Interviewer: The target is the EIIA component of an ascorbate-specific PTS system from Bacillota: MNNIIEDRNVAVNISAKDWREAIREAGALLVQSGCIDLAYIERMINAVEELGPYMVILPGLALAHAAPGPDVYKDAISLATLREPVKFNSAENDPVRVVLCLSCKDRESHIASLRRVATLLMEEDMVERLANAKTKEEILNLLQSE

The starting design is an 85-residue minibinder: MSERQEAILDKFDKIAEKLEEKREELSGLPVKERMKALEKLFEEQVEGMKEVFNSPEDQELIDRLYNIFYFALMDPEEIKELKKE

A model of the two together, with the target as the first chain:
């Protein structure tokens, strides 16, 4: 199996001042690769503003996503690691060091993409290994085992 | 990934499929009622899985995957209705 995340959708040690910027940076990778519209990023940010940090699902990790919609053009996943940890105000899982952004055209592709993400993240300490990677090549190597 | 880990992940895939079928079935209900039913189904399916995969290692993996699947499968915009009192 090749990488679940394309090379162009990986960014390492990015600077983000807050959770909004962290989501925008991870989402921007998918905008730049033609997978989503900017509206999708705004939907994710608005959801966090209304619900709180629902996307911070494991210690150190946010899985940014929104419901499928017309602002998604391709199923895709991006990964950004943060130079400095960012608080999303999650009681259990802050601070965030790794942001995945998931786009899916429909719910069936969403389920398939989720299995791929779960397979990656089920390995013990994977979030820490991703967060500590110094280069994109290290990230891509970690992703290849799945 | 071990065969046991793969079996657990396969069960989560099946749960995801059941949730989507149920969501469609309940599309006519108010959001809060639909979300309560989906959460109940998810909890019941995971609990059943824990009866089969009952070692401490299995339970820890199931709990980790629970977090990944639960929030990803529930629409963020609809979770708001479920969490309000």
């Amino acid at each position: 199996m090749n990488n679940i995340i394309e090379d162009r959708n990986v960014a390492v040690n990015i600077s983000a001042k807050d959770w909004r910027e962290a989501i925008r940076e991870a989402g921007a990778l998918l905008v730049q690769s033609g997978c989503i519209d900017l509206a999708y990023i705004e939907r994710m940010i608005n959801a966090v503003e209304e619900l709180g940090p629902y996307m911070v699902i494991l210690p150190g990790l946010a899985l940014a996503h929104a419901a499928p919609g017309p602002d998604v053009y391709k199923d895709a996943i991006s990964l950004a690691t943060l130079r400095e940890p960012v608080k999303f105000n999650s009681a259990e899982n802050d601070p965030v060091r790794v942001v995945l952004c998931l786009s899916c055209k429909d719910r069936e592709s969403h389920i398939a993409s989720l299995r791929r993400v779960a397979t990656l993240l089920m390995e013990e300490d994977m979030v820490e290994r991703l967060a500590n990677a110094k280069t994109k090549e290290e990230i891509l190597n970690l992703l290849q085992s799945e | 990934m071990s065969e046991r880990q793969e079996a657990i992940l396969d069960k989560f895939d099946k749960i995801a499929e059941k949730l989507e079928e149920k969501r469609e079935e309940l599309s006519g209900l108010p959001v809060k009622e639909r979300m309560k039913a989906l959460e109940k189904l998810f909890e019941e399916q995971v609990e059943g899985m824990k009866e089969v995969f009952n070692s401490p290692e299995d339970q820890e993996l199931i709990d980790r995957l629970y977090n990944i699947f639960y929030f990803a499968l529930m629409d963020p915009e609809e979770i708001k209705e479920l969490k309000k009192e």

Where do they meet?

Designer: Mostly along a helical stretch of the target, where charged R107 and R115 accompany nonpolar I111, L114, A118, L121 and M122. Binder helices 1 and 3 lie against it, with helix 3 also reaching the target's I57 and L58. Helix 4 sits by the target's L51 and Y54. All structures and outcomes here are computed, and none is confirmed by experiment.

Interviewer: The starting sequence is our working design. Its R23, in helix 1, lies against the target's like-charged R107. R64, in helix 3, touches target L58 and hydrogen-bonds to the backbone of target L121. What happens to binding with R23L and R64L?

Designer: It is predicted to go down. L64 keeps the L58 contact but cannot make the hydrogen bond, L23 only grazes R107, and binder E20 loses its salt bridge to R107. Either mutation could be responsible.

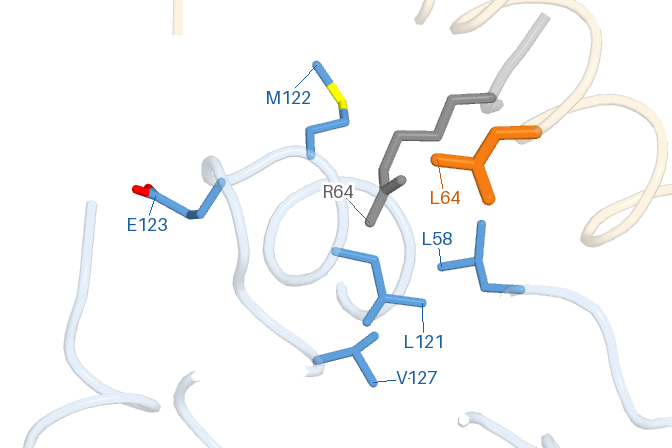
R64L beside target L58, L121 and M122, with the old side chain gray, the new one orange and target residues blue. Only one of the repeated predictions is pictured each time, with dashes for its possible hydrogen bonds; the discussion ignores those that don't recur across predictions.

Interviewer: Binder L65, in helix 3, rests on the target's A118. Imagine only L65H differs. How does affinity compare?

Designer: Predicted affinity is lower. Histidine reaches target M122 and hydrogen-bonds to the A118 backbone, but a polar side chain probably suits this greasy patch less well than leucine.

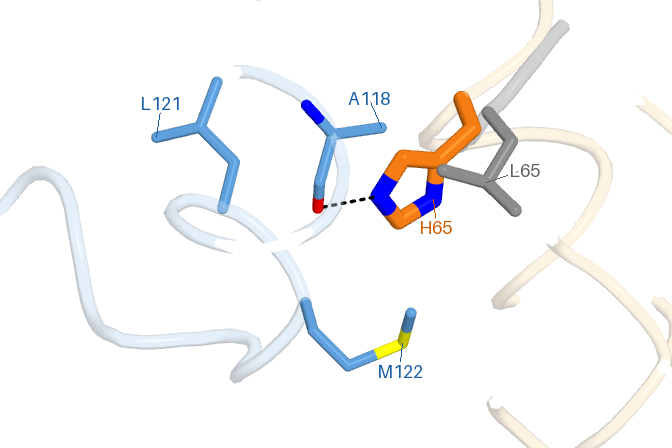
L65H with target A118, L121 and M122.

Interviewer: Binder R64 has its L58 contact and backbone bond, while E77, in helix 4, pairs with the target's R43. What's the verdict on R64V with E77R?

Designer: Unfavorable, with weaker predicted binding. Valine still touches L58 but loses the hydrogen bond, and R77 turns an attraction into a meeting of positive charges. Both plausibly cost something.

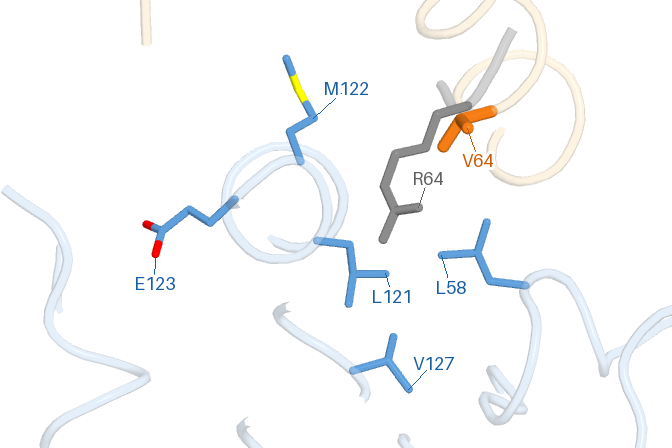
R64V near target L58, L121 and M122.

Interviewer: Binder E20, in helix 1, lies against the target's R107 and forms a salt bridge with it. Does E20Y bind more tightly or more loosely?

Designer: More tightly, in the model, so it becomes the working design. Tyrosine lies against target R107 and I111 and hydrogen-bonds to target H110. Its broad ring and hydroxyl seem to outweigh the lost charge pair.

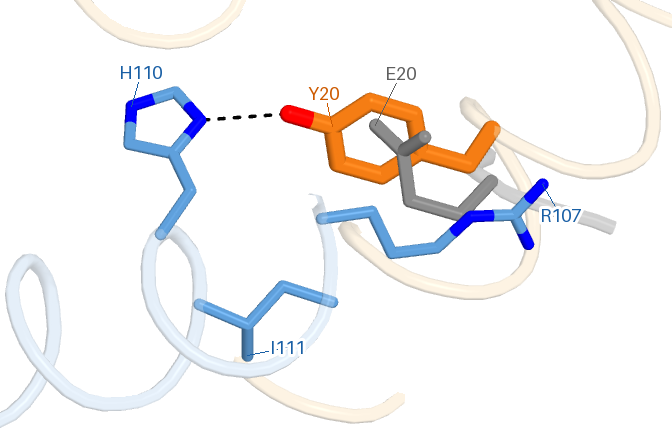
E20Y with target R107, H110 and I111.

Interviewer: Binder N67, in helix 3, skims the target's I57, and I79, in helix 4, skims its L51 and Y54. What do N67W and I79F do to binding?

Designer: It likely stays put, so neither is kept. F79 settles against L51, but W67 hardly engages I57, and binder I68 loses touch with target L58. The extra bulk seems to buy little.

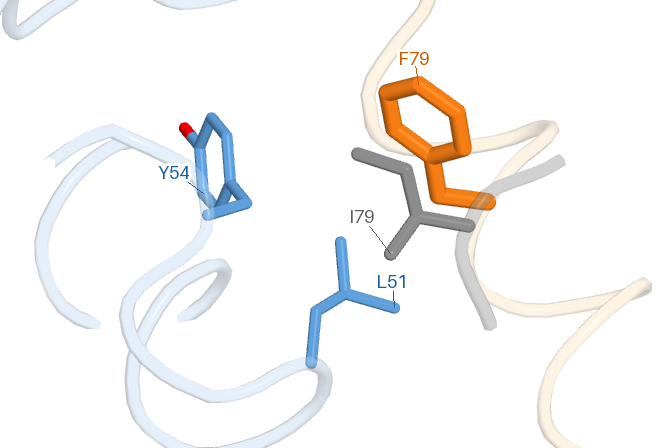
I79F with target L51 and Y54.

Interviewer: Binder D10, in helix 1, pairs with the target's R115, and K80, in helix 4, leans on its L51. Suppose we make D10N and K80R.

Designer: Expected affinity is comparable, and the working design stands. N10 trades the salt bridge for a hydrogen bond, while R80 keeps L51 and gains a bridge to target E50. The two may offset each other.

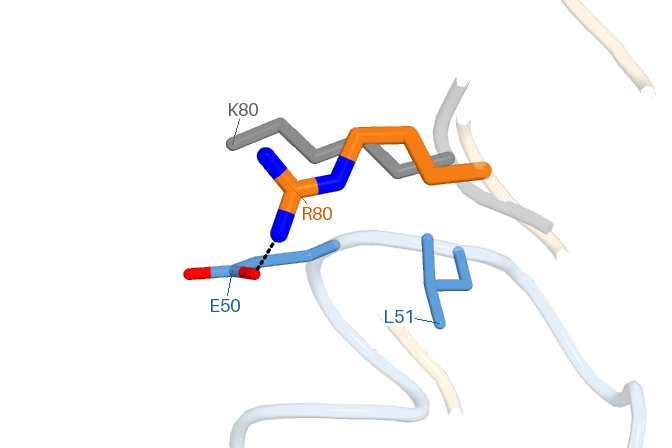
K80R with target E50 and L51.

Interviewer: In binder helix 1, E17 touches the target's I111 and E21 brushes its R107. Your verdict on E17Q with E21Y?

Designer: Neutral, with predicted binding about unchanged. Q17 only grazes I111 and Y21 finds no lasting partner, which suggests neither glutamate contributes much.

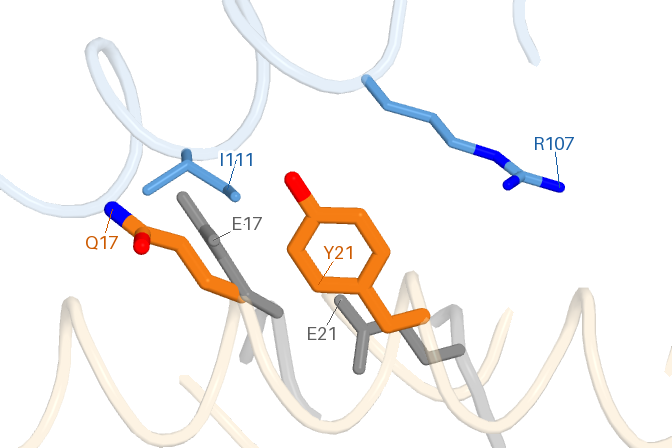
E17Q and E21Y with target R107 and I111.

Interviewer: Is E17I alone, at that same I111 contact, tighter or looser?

Designer: Neither; it is modelled to bind about as well. Isoleucine makes only glancing contact with the target's I111, so its nonpolar surface apparently goes unused.

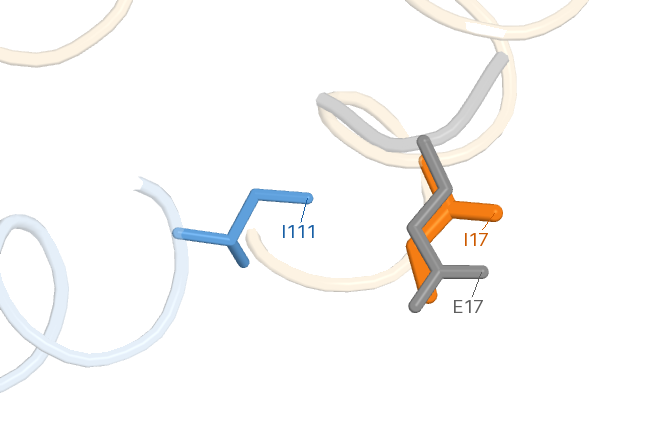
E17I with target I111.

Interviewer: Binder Y20 touches target R107, H110 and I111, and K80 rests on target L51. What happens with Y20D and K80M?

Designer: Binding likely drops. M80 preserves the L51 contact, but short D20 reaches only R107. Losing the ring is the likelier cause, given the earlier gain from tyrosine alone.

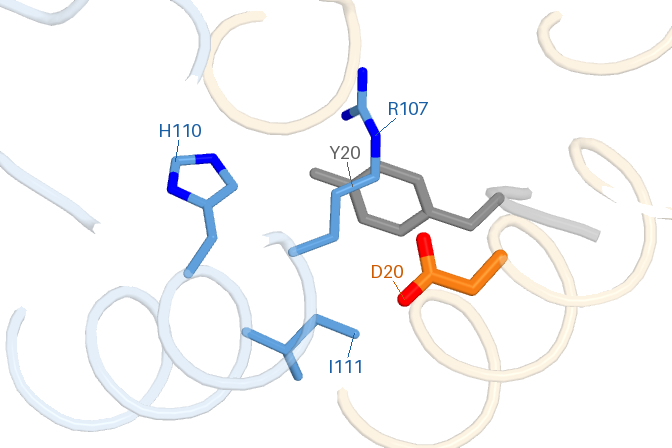
Y20D with target R107, H110 and I111.

Interviewer: Binder E24, in helix 1, forms a salt bridge with the target's R107. K83, in helix 4, hydrogen-bonds to the backbone of target L51. Picture a variant with E24D and K83Q.

Designer: Its predicted affinity is higher, and both mutations enter the working design. D24 keeps the bridge, while Q83 merely brushes L51. The contacts don't explain the gain.

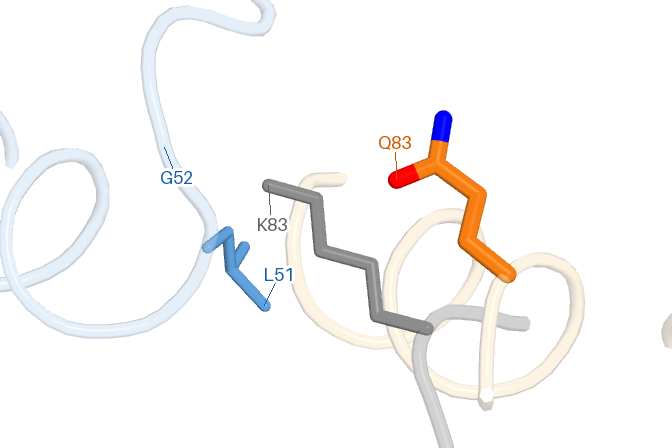
K83Q with target L51 and G52.

Interviewer: Binder N67 skims the target's I57, and P76, in helix 4, sits against its A47 and Y54. How do you judge N67A with P76K?

Designer: Favorable: predicted binding improves, and both are carried forward. K76 lies along target E50 and forms a salt bridge, while A67 stays marginal. Binder Q83 also picks up the L51 backbone bond. The new charge pair may help, though it isn't tested alone.

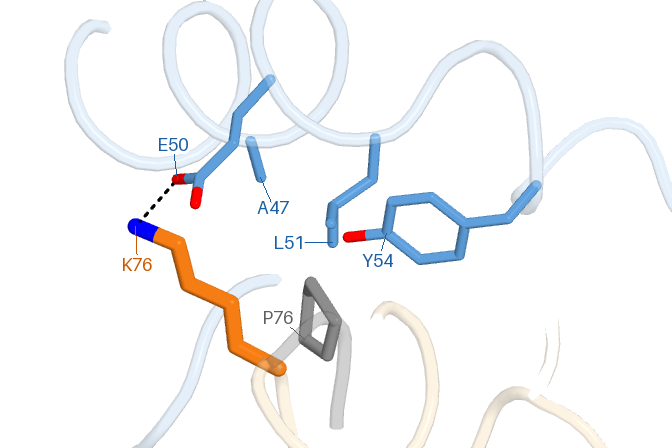
P76K with target A47, E50, L51 and Y54.

Interviewer: Binder A16, in helix 1, touches the target's I111, R23 is near its R107, and K76 pairs with its E50. Do A16L, R23Y and K76S tighten or loosen binding?

Designer: They loosen it greatly, by prediction. L16 still meets I111 and Y23 grazes R107, but S76 has no stable contact. Binder L73 and K80 also come away from target L114 and L51. The lost bridge and crowding at position 16 are both possible causes.

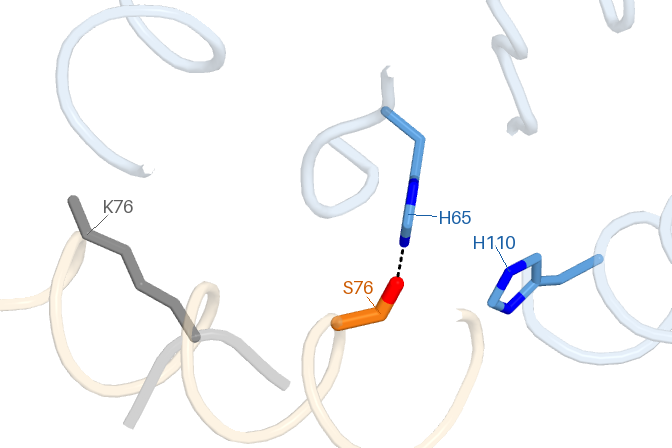
K76S with target H65 and H110, the old binder overlaid on the new pose.

Interviewer: Binder E17 now barely reaches the target's I111. In helix 3, P56 has no regular target contact, and E60 sits near the target's like-charged E124. What happens with E17H, P56D and E60R?

Designer: Binding likely goes up, and all three join the working design. H17 touches I111 and hydrogen-bonds to target E108, R60 forms a salt bridge with E124, and D56 stays out of contact. Turning repulsion into attraction makes chemical sense, but the credit belongs to the set.

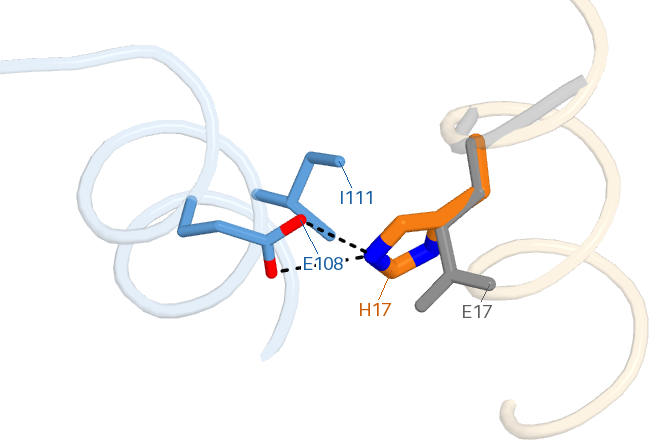
E17H with target E108 and I111.

Interviewer: Binder A16 meets target I111, and I68, in helix 3, nestles among target I57, L58, A118 and L121. Imagine A16D with I68V.

Designer: Predicted affinity is far lower. D16 brings a charge beside nonpolar I111 and L114, hardly touching either, and the smaller V68 only grazes its surroundings. Both probably undermine the hydrophobic packing.

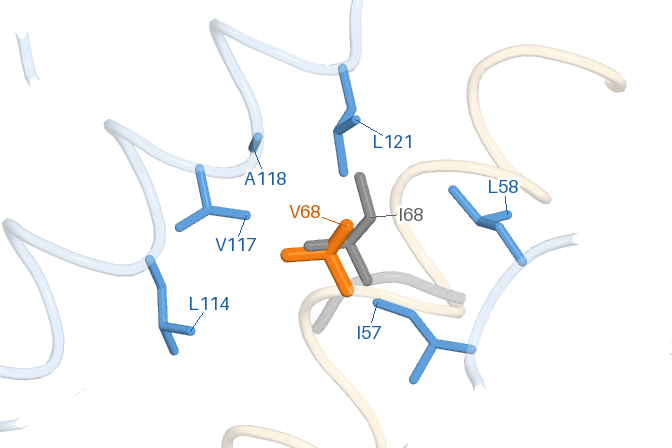
I68V with target I57, L58, L114, V117, A118 and L121.

Interviewer: The binder's terminal M1 touches target M122. In helix 3, A67 skims target I57 and L58, and F69 covers target L114 and A118. What's the verdict on M1I, A67P and F69I?

Designer: Unfavorable, with weaker binding expected. I1 adds contact with target T119, but I69 barely reaches the ring's former partners. P67 remains peripheral, though proline could distort the helix, and neighboring R64 and I68 each lose a contact.

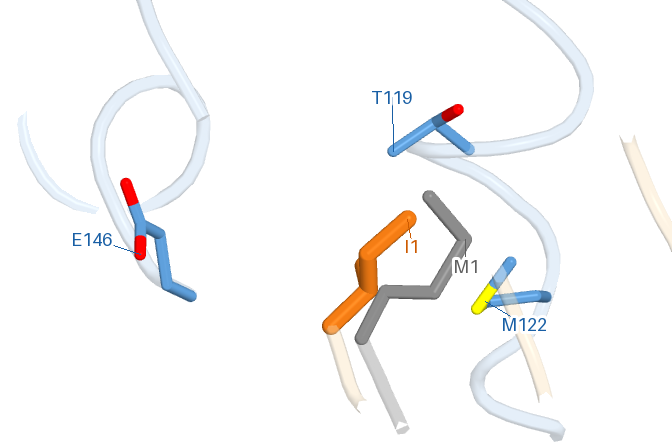
M1I with target T119, M122 and E146.

Interviewer: Binder M1 and Q5, the latter in helix 1, both touch the target's M122. Is M1S with Q5E tighter or looser?

Designer: Neither, according to the model, so we keep the working design. E5 holds on to M122, while S1 leaves it and makes a backbone hydrogen bond to target E146. Binder E6 gains a bridge to target R115. This end seems adaptable.

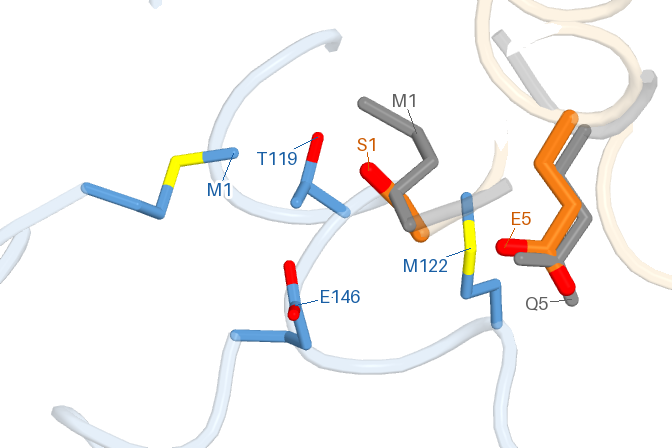
M1S and Q5E with target M1, T119, M122 and E146.

Interviewer: Binder Q5 touches target M122, and F71, in helix 3, now just brushes target Y54. What do Q5E and F71P do to binding?

Designer: It likely stays about level, and neither is adopted. E5 again retains M122, and P71 rests on target I57. The ring appears dispensable here, and proline may be tolerated because it falls near the helix's end.

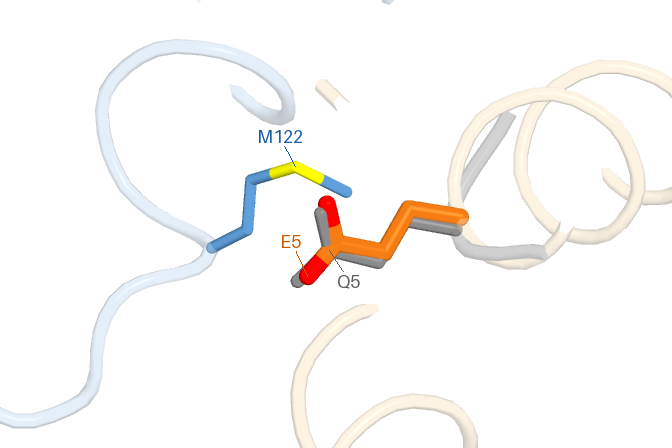
Q5E with target M122.

Interviewer: Binder A16 touches target I111. R64 now lies against target L58, M122 and E124, still bonding to the L121 backbone. How would A16W with R64I compare?

Designer: Much lower in predicted affinity. W16 stays on I111, while I64 shifts to target A118, L121 and M122 without the hydrogen bond. Binder R60 loses its bridge too. Tryptophan may be too bulky, and isoleucine lacks arginine's reach and polar tip.

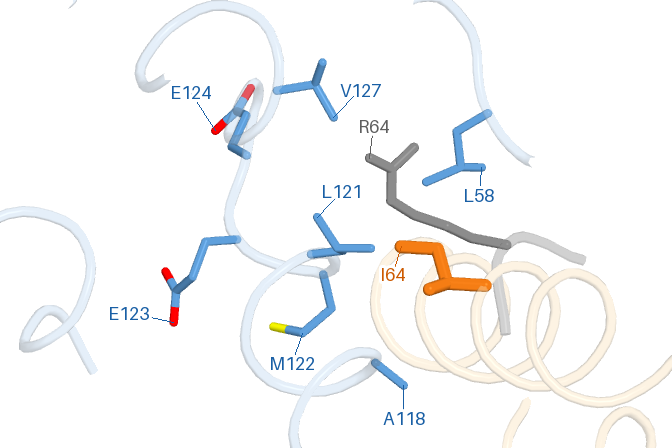
R64I with target L58, A118, L121, M122 and E124.

Interviewer: Binder Q5 touches target M122, D13 in helix 1 pairs with target R115, and L65 rests on target A118. Your verdict on Q5K, D13K and L65K?

Designer: Strongly unfavorable for predicted binding. K5 gains a bridge to target E123, but K13 gives up the R115 bridge and touches target I111. K65 adds M122 contact and a bond to the L121 backbone, yet puts charge into a nonpolar patch, which probably hurts. Binder H17 and R60 also lose their polar links.

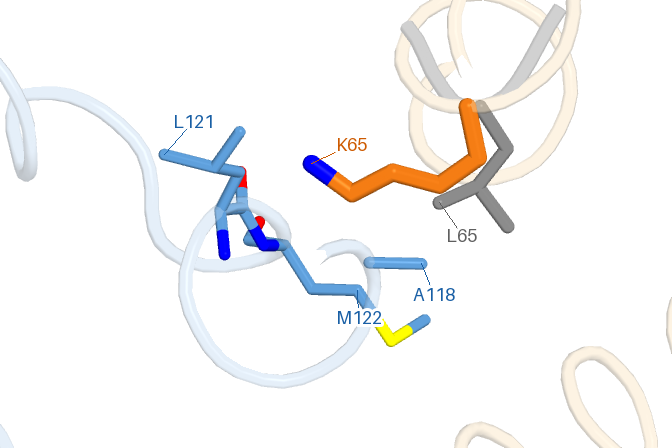
L65K with target A118, L121 and M122.

Interviewer: Which design comes out best overall?

Designer: The one carrying E17H, Y20 from E20Y, E24D, P56D, E60R, N67A, P76K and K83Q. It has a confidently modelled interface and far better predicted binding than the start: MSERQEAILDKFDKIAHKLYEKRDELSGLPVKERMKALEKLFEEQVEGMKEVFNSDEDQRLIDRLYAIFYFALMDKEEIKELQKE

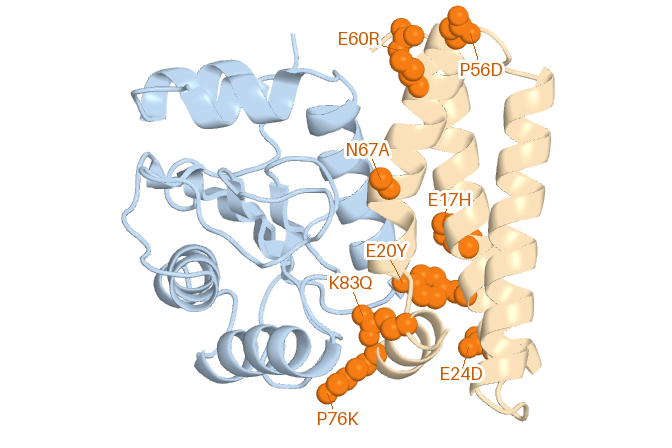
The final complex, with the target pale blue, the binder pale orange and side chains that differ from the start as orange spheres.

Interviewer: So what does this target want from a binder?

Designer: The predictions favor a nonpolar center, with binder L65, I68, F69 and L73 covering the target's I57, L58, L114, A118 and L121. Beside the target's I111, they favor a small residue at binder position 16 and tyrosine at 20. They also favor arginine at 64, long enough to pack and reach the target's backbone.

Around that center, they favor complementary partners: binder D10 and D13 for target R115, D24 for R107, H17 for E108, R60 for E124, and K76 and K80 for E50.

They argue against polar residues at 65, bulk or charge at 16, aliphatic replacements at 64, and smaller side chains at 20, 68 or 69. Only E20Y and L65H shift the outcome as single mutations, so the other preferences are inferred from contacts and combined changes.